A nanobody against a Phyllobacterium DUF995 domain-containing protein

The starting design was a 115-residue nanobody (VHH) that sat with CDR3 against the strands of its target, a DUF995 domain-containing protein from Phyllobacterium, and with CDR1 and CDR2 against neighbouring loops. All structures and binding outcomes here were computed, not measured. Residues are numbered sequentially along each chain, without an antibody numbering scheme.

Target sequence: MAQDASWPTVTEEDLRKAITGTTLTGEVKAEPPFNFSEFLASDGKSRGKMIECCKPEQVVTKGMSYAGEWTLEKDSLCLTYEGEEQKICWRLQVKGDRFRMVDHQFGRVGEGQIRPGNPDNL

Starting nanobody: QVQLQESGGGLVQPGGSLRLSCAASGSNVDVFRMGWYRQPPGKQREWVATISNSGSLYYADSVKGRFAISRDNAKNTVYLQMNDLKPEDTAVYYCNALRDMRESWGQGTQVTVSS

Co-folded model of the target and the binder:
Amino acid sequence: MAQDASWPTVTEEDLRKAITGTTLTGEVKAEPPFNFSEFLASDGKSRGKMIECCKPEQVVTKGMSYAGEWTLEKDSLCLTYEGEEQKICWRLQVKGDRFRMVDHQFGRVGEGQIRPGNPDNL
Amino acid sequence: QVQLQESGGGLVQPGGSLRLSCAASGSNVDVFRMGWYRQPPGKQREWVATISNSGSLYYADSVKGRFAISRDNAKNTVYLQMNDLKPEDTAVYYCNALRDMRESWGQGTQVTVSS
Repeated sequence: MAQDASWPTVTEEDLRKAITGTTLTGEVKAEPPFNFSEFLASDGKSRGKMIECCKPEQVVTKGMSYAGEWTLEKDSLCLTYEGEEQKICWRLQVKGDRFRMVDHQFGRVGEGQIRPGNPDNL
Repeated sequence: QVQLQESGGGLVQPGGSLRLSCAASGSNVDVFRMGWYRQPPGKQREWVATISNSGSLYYADSVKGRFAISRDNAKNTVYLQMNDLKPEDTAVYYCNALRDMRESWGQGTQVTVSS
């Protein structure tokens, strides 16, 4: 997958600073889109909610909860969900308070906002 | 971990019908958003239809009223009924399963609509 030319190249350390202890809120580009909110705790745990329709603000109230662990590996955010052994990695790009991520295997795109802390109480 | 295998493709005349099947193993289909995509000759893969894990149905405008996606949980299989086929429907058809930002694809089945 080609990198979007409007997104800057950043180091692994800058990515870690941008997303650690934050909540990624956005959508996965599918038909129809999934909406999600996922807290990336500083201890490497992740907790989130996802809903496959609807307005983004309904993710917290109507979304399906999930949890796991996250790591950064160079430019990729990698997630391992509870009860699963397979790690899923997304090439991560950040620009200010926005992110874009692309699934390594199939090129699925997710985009959204980086929100400080855990505002959704995930 | 879910594995998908498409079948049912073939050669058909314009106006004809085909039913594609996507047999799943390793997980139940009812926990996934299941979809059909197609790649026409020389073009990029395009979305055709989706059945959500809750059962909601979605279609691309080009196939509305002609195609129907369905799911049989007892057989762990997703179907695409294709009616009133047109030469523009010629493509390799792929089954897709999406859950928890993970996705799986089948290997594809060829549909050719030609006189």

In CDR3, the binder's Met101 lay among the target's Val28, Phe36, Met50, Trp90 and Met101, and the binder's Arg102 and Glu103 formed salt bridges with the target's Glu84 and Arg108, respectively. From CDR1, Arg33 reached target Pro32, Phe34 and Glu52. The binder's Tyr37, Trp47 and Thr50 gathered around target Glu31.

Each mutant was made from the current lead, initially this design, and compared with it. All substitutions were in the binder.

Ser54Gly + Asn96Glu ranked worse. Ser54 in CDR2 had only grazed target Glu52, and Asn96 in CDR3 had been just as marginal against target Arg108. A glutamate might have paired with that arginine, but the mutant had no reliable pose, and such faint original contacts did not explain the result.

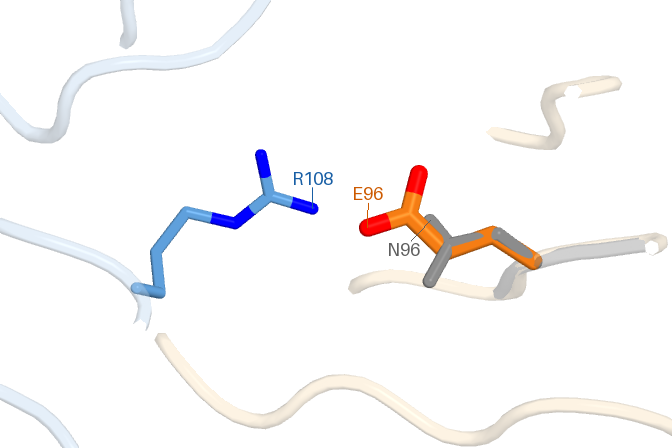
Asn96Glu near target Arg108, overlaid on the earlier pose, with the old side chain gray, the new one orange and target residues blue. Here and below, any dashes link polar atoms that lie close in one sampled model; some don't hold up in repeat predictions, and the text doesn't count them.

With Glu103Val, computed binding went down. The CDR3 glutamate had rested against target Phe106 and Arg108, pairing with the arginine despite the like charge of target Asp103 nearby. Valine could not form that salt bridge, which may have mattered in this design, and its placement was uncertain.

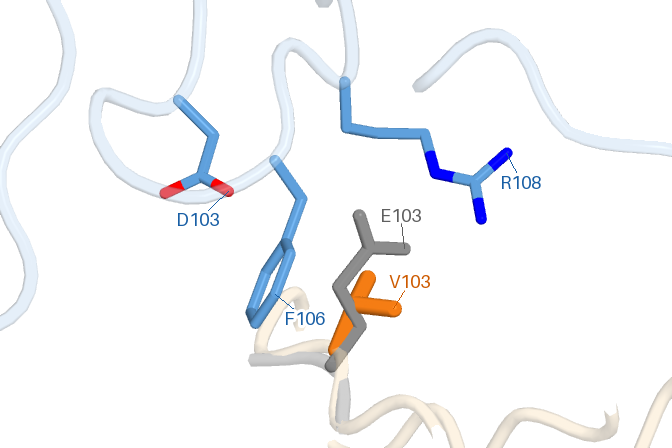
Glu103Val on the earlier pose, beside target Asp103, Phe106 and Arg108.

Arg33Ile was predicted to bind more weakly. Besides its salt bridge to target Glu52, the arginine had hydrogen-bonded to the backbone of target Pro32 and lain against that proline and Phe34. Short, branched isoleucine offered neither the reach nor the polar group, and no dependable pose emerged.

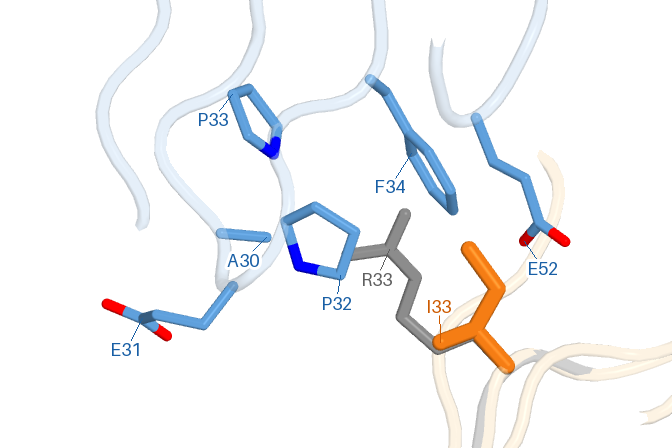
Arg33Ile on the earlier pose, with target Pro32, Phe34 and Glu52.

The predicted effect of Arg33Val + Met101Val was negative. It removed the same arginine and shortened the CDR3 methionine that had reached the hydrophobic cluster around target Phe36 and Trp90. Either loss could have been responsible, and the model left the docking unresolved.

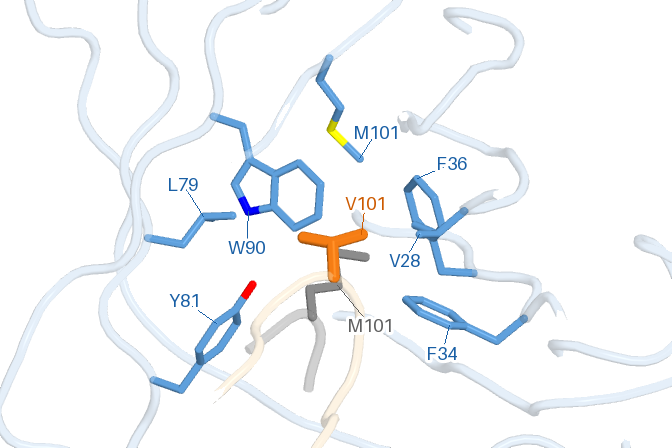
Met101Val among target Val28, Phe34, Phe36 and Trp90.

Thr50Asn + Tyr58Ile was predicted to destabilize the complex. In CDR2, Thr50 had hydrogen-bonded to the backbone of target Glu31, and the Tyr58 ring had leaned on target Pro32. Altering both may have loosened the hold on this loop, though there was no trustworthy pose to check.

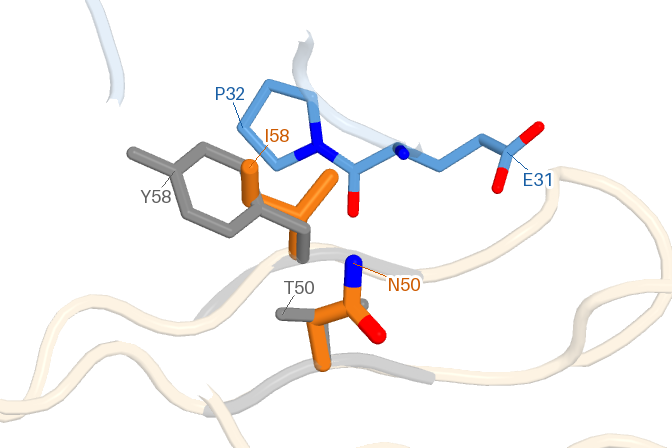
Thr50Asn and Tyr58Ile on the earlier pose, next to target Glu31 and Pro32.

Arg33Lys ranked worse, and its pose was uncertain. Lysine kept the positive charge that had paired with target Glu52, so charge alone appeared insufficient. Arginine's flat guanidinium group may have been better suited to the surface formed by target Pro32 and Phe34.

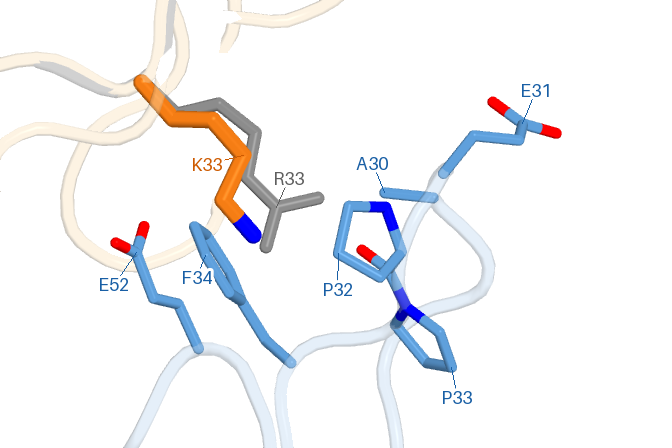
Arg33Lys on the earlier pose, with target Pro32, Phe34 and Glu52.

Computed binding also fell with Glu103Leu, which could not be placed with confidence. Leucine could in principle have covered target Phe106, but at this stage the larger hydrophobe apparently did not make up for the salt bridge to target Arg108.

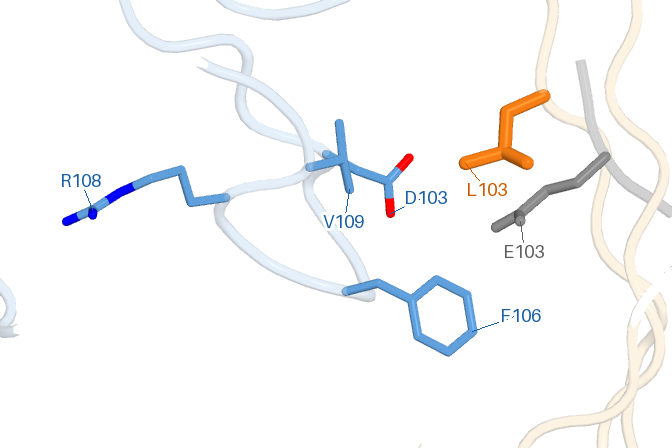
Glu103Leu near target Asp103, Phe106, Arg108 and Val109.

Arg33Pro + Glu103Arg was predicted to bind more weakly. Both original salt bridges, to target Glu52 and Arg108, became impossible. Proline would also constrain CDR1, and the new arginine would face a like charge in target Arg108. Without a credible pose, these explanations remained tentative.

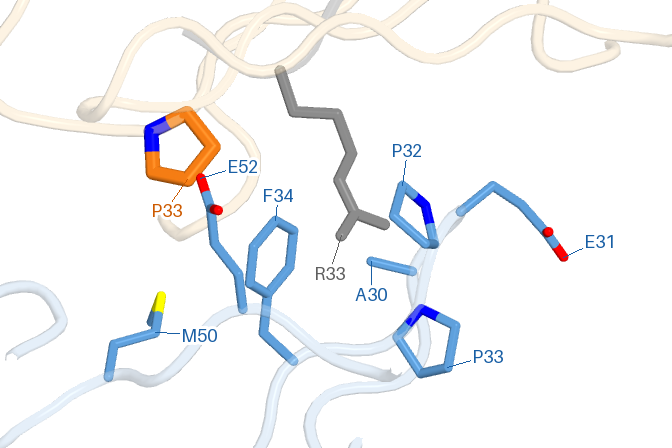
Arg33Pro beside target Pro32, Phe34, Met50 and Glu52.

Arg33Tyr + Asp100Asn ranked far better and became the current lead. Tyr33 gave up the salt bridge but lay against target Pro32, Phe34, Met50 and Glu52, a largely nonpolar surface that suits an aromatic ring. In CDR3, Asp100 had made a backbone hydrogen bond to target Tyr81. Asn100 instead contacted target Phe36 and Tyr66 and hydrogen-bonded to Glu38 and Tyr66, plausibly because a neutral amide can approach an acid that would repel aspartate.

The binder also gained hydrogen bonds from Ser54 and Tyr58 to target Glu52, and from its Met101 backbone to target Trp90. The credit could not be divided between the two substitutions.

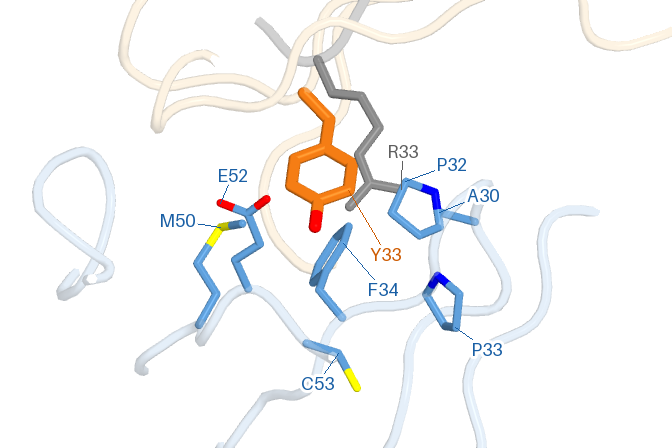
Arg33Tyr with target Pro32, Phe34, Met50 and Glu52.

For Tyr58Asp + Glu103Val, the predicted effect was negative, and the nanobody docked differently. Tyr58 had touched target Pro32 and hydrogen-bonded to Glu52, whereas Asp58 held no steady contact. Position 103 traded its salt bridge with target Arg108 for packing against target Phe34.

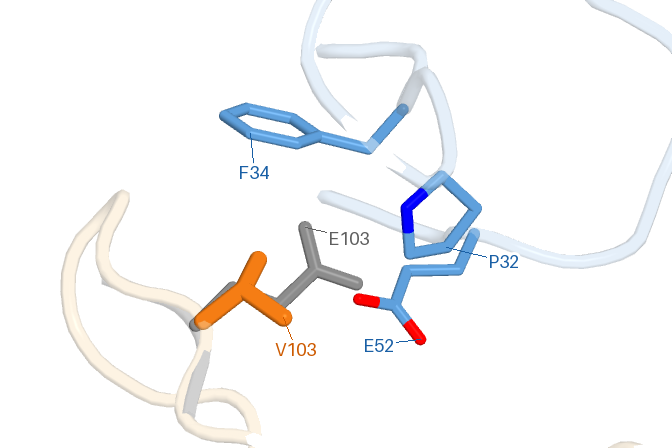
Glu103Val with target Pro32, Phe34 and Glu52, the old binder laid onto the new pose.

Ser56Asp + Leu98Glu sent computed binding sharply down and left no reliable pose. Ser56 in CDR2 had only brushed target Glu52 and Lys55, while Leu98 in CDR3 had pressed against target Phe34 and Arg108. A carboxylate against the phenyl ring would probably be costly, as might another acid near Glu52.

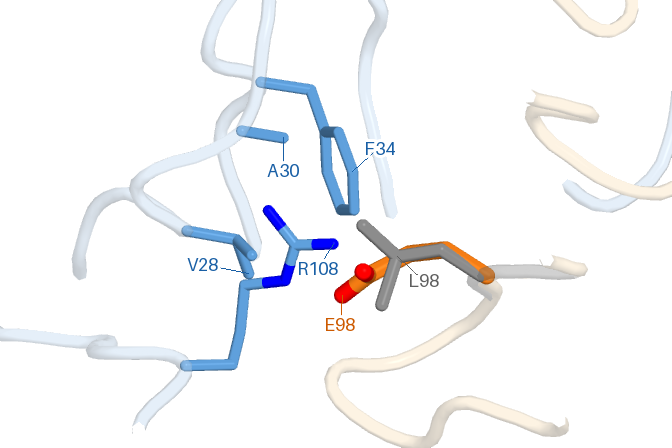
Leu98Glu on the earlier pose, near target Val28, Ala30, Phe34 and Arg108.

Leu98Arg + Asn100Arg ranked worse. Arg98 retained contact with target Phe34 and formed a salt bridge with Glu52. Arg100 lay against target Tyr66 and Tyr81 and paired with Glu84, giving up the asparagine's hydrogen bonds. The pose shifted, bringing the binder's Met101 onto target Phe34 and Tyr81, but Tyr33 left target Phe34 and Met50, and Ser52 lost its hydrogen bond to target Glu52. The new salt bridges apparently did not repay these losses.

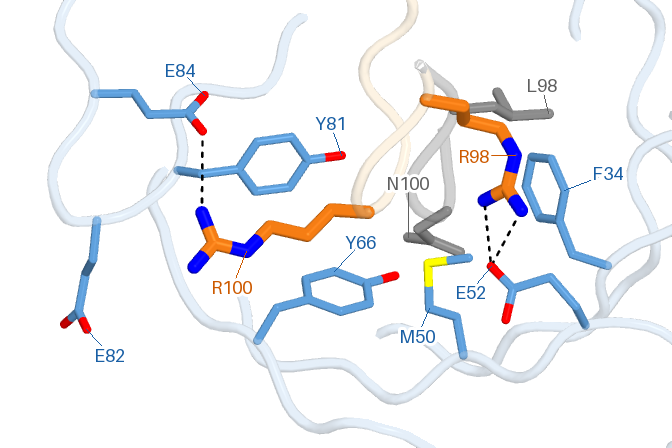
Leu98Arg and Asn100Arg with target Phe34, Glu52, Tyr66, Tyr81 and Glu84.

Tyr58Asp alone was predicted to destabilize the complex. The aspartate found a salt bridge with target Lys55, but put a negative charge beside target Glu52, to which the tyrosine had hydrogen-bonded. As the pose shifted, the binder's Tyr33 moved from target Pro32, Phe34 and Met50 to Met64, and Asn100 picked up target Tyr81 and Glu84. This suggested that Tyr58 helped hold the neighbouring loops in register.

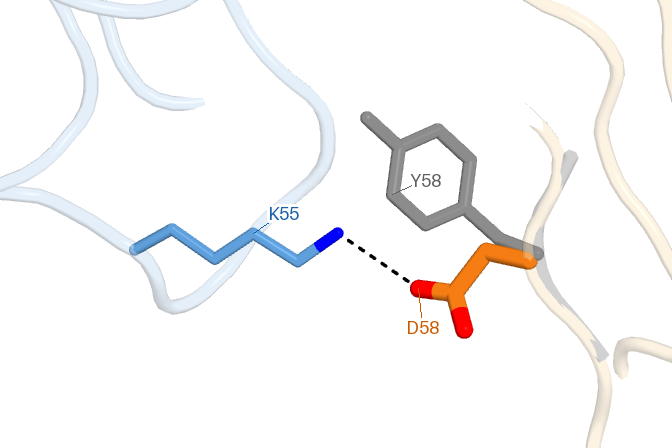
Tyr58Asp and target Lys55, the old binder laid onto the new pose.

Tyr33Lys + Arg102Lys was predicted to bind far more weakly, with no convincing pose. It removed the ring that covered target Pro32, Phe34 and Met50, along with the arginine that lay against target Tyr81 and Ile88 and paired with Glu84. Lysine had already fared poorly at position 33, but its effect at 102 could not be separated.

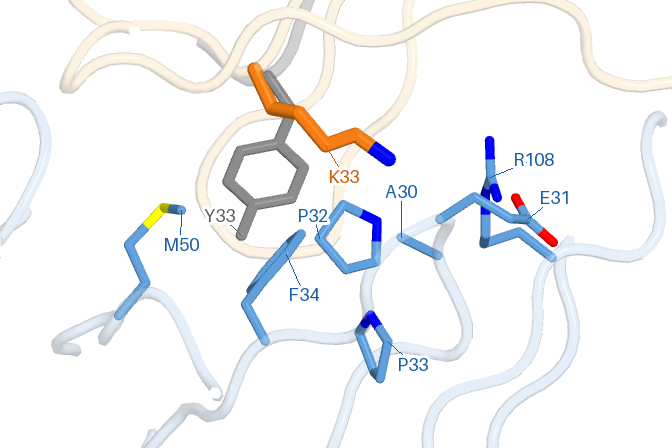
Tyr33Lys on the earlier pose, with target Pro32, Phe34 and Met50.

Met34Val + Glu103Val sent computed binding sharply up and became the current lead. Position 34 in CDR1 had no steady target contact before or after, and Val103 made none in place of the salt bridge to target Arg108. The gain appeared at the binder's Phe32, which now met target Phe34, Met50 and Ile51. Meanwhile, Tyr33 left target Met50, Arg102 left target Tyr81, and the binder's Met101 lost its backbone hydrogen bond to target Trp90.

Val34 may have reshaped CDR1 from within, and removing Glu103 may have eased repulsion from target Asp103. Since Glu103Val had appeared in two worse-ranking mutants and Met34Val was never tried alone, the benefit could be assigned only to the pair.

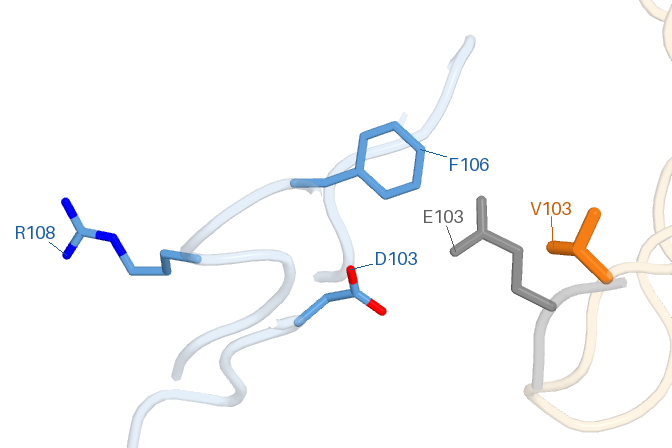
Glu103Val beside target Asp103, Phe106 and Arg108.

Val31Met + Arg99Phe ranked far worse. Position 31 in CDR1 only skimmed target Met64 with either side chain. In CDR3, Arg99 had also just reached that methionine, whereas Phe99 nestled against target Met50, Met64, Tyr66 and Tyr81. However, hydrogen bonds from the binder's Tyr37 to target Glu31 and from Ser56 to target Lys55 disappeared. The added bulk may have unsettled the interface, although the contacts did not fully explain so large a drop.

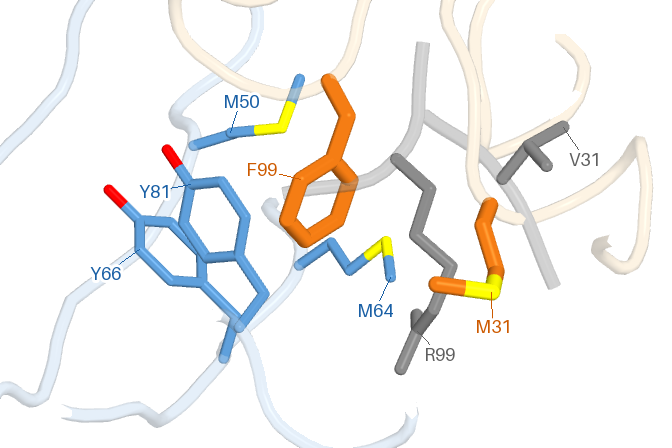
Arg99Phe and Val31Met with target Met50, Met64, Tyr66 and Tyr81.

Tyr33Ile had a strongly negative predicted effect, and its docking was uncertain. In the current lead, the tyrosine hydrogen-bonded to the backbone of target Pro32 and Pro33 while resting on Pro32 and Phe34. Hydrophobicity alone seemed inadequate here. Tyrosine and arginine, the residues that supported a pose, both combine reach, a flat surface and a hydrogen-bond donor.

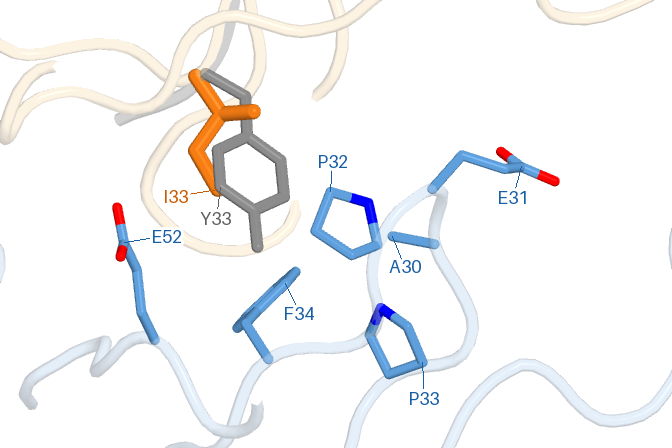
Tyr33Ile on the earlier pose, with target Pro32, Pro33 and Phe34.

Arg102Ile was predicted to stabilize the complex and was carried forward. The arginine had paired with target Glu84, hydrogen-bonded to the Gln86 backbone and touched Ile88. Isoleucine instead lay against target Tyr81 and Glu84. The binder's Met101 left target Val28 but gained a backbone hydrogen bond to Arg108, Val103 reached target Phe106, and Trp47 hydrogen-bonded to the backbone of target Glu31. A compact nonpolar side chain may have let CDR3 settle more favorably than the salt bridge had allowed.

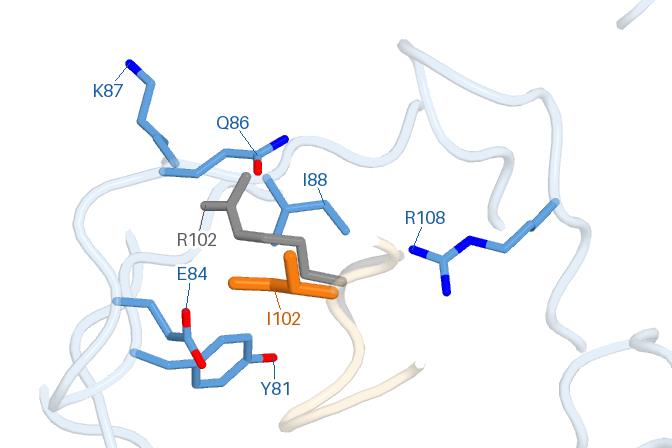
Arg102Ile with target Tyr81, Glu84, Gln86, Ile88 and Arg108.

The best design overall carried Arg33Tyr + Met34Val + Asp100Asn + Arg102Ile + Glu103Val. It ranked far better than the start, and its interface was predicted with confidence.

Final nanobody: QVQLQESGGGLVQPGGSLRLSCAASGSNVDVFYVGWYRQPPGKQREWVATISNSGSLYYADSVKGRFAISRDNAKNTVYLQMNDLKPEDTAVYYCNALRNMIVSWGQGTQVTVSS

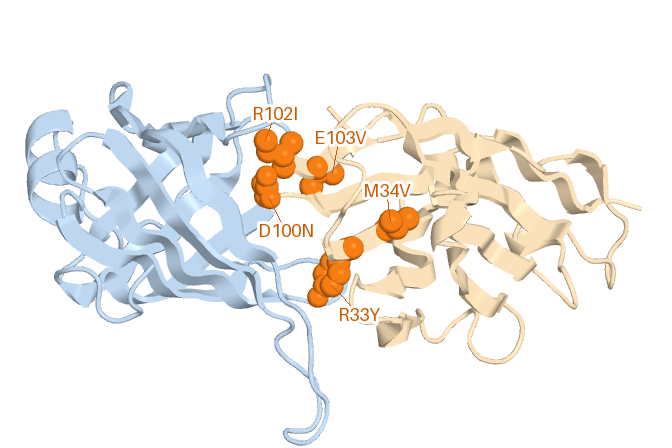
The final complex, with the target pale blue, the binder pale orange and side chains that differ from the start as orange spheres.

The predictions favored a binder that covered the target's nonpolar strands and hydrogen-bonded to the loops around them. In CDR1, this meant Phe32 against target Phe34, Met50 and Ile51, and Tyr33 against the target's Pro32 loop. In CDR3, it meant hydrophobic Leu98 and Met101 on the patch around target Phe34, Phe36, Met50 and Trp90, with neutral Asn100 and nonpolar Ile102 by target Tyr81. Val103, favored together with Val34, joined Trp105 on target Phe106, and Arg99 ended up paired with target Glu84. The binder's Tyr37, Trp47 and Thr50 held target Glu31, while the hydroxyls of Ser52, Ser54, Ser56 and Tyr58 surrounded target Glu52.

The predictions disfavored aliphatic residues or lysine at binder position 33 and aspartate at 58. Charges at 98 and phenylalanine at 99 also appeared unfavorable, though they were tried only in pairs. New salt bridges were not favored where they came at the cost of packing on target Phe34 and Met50.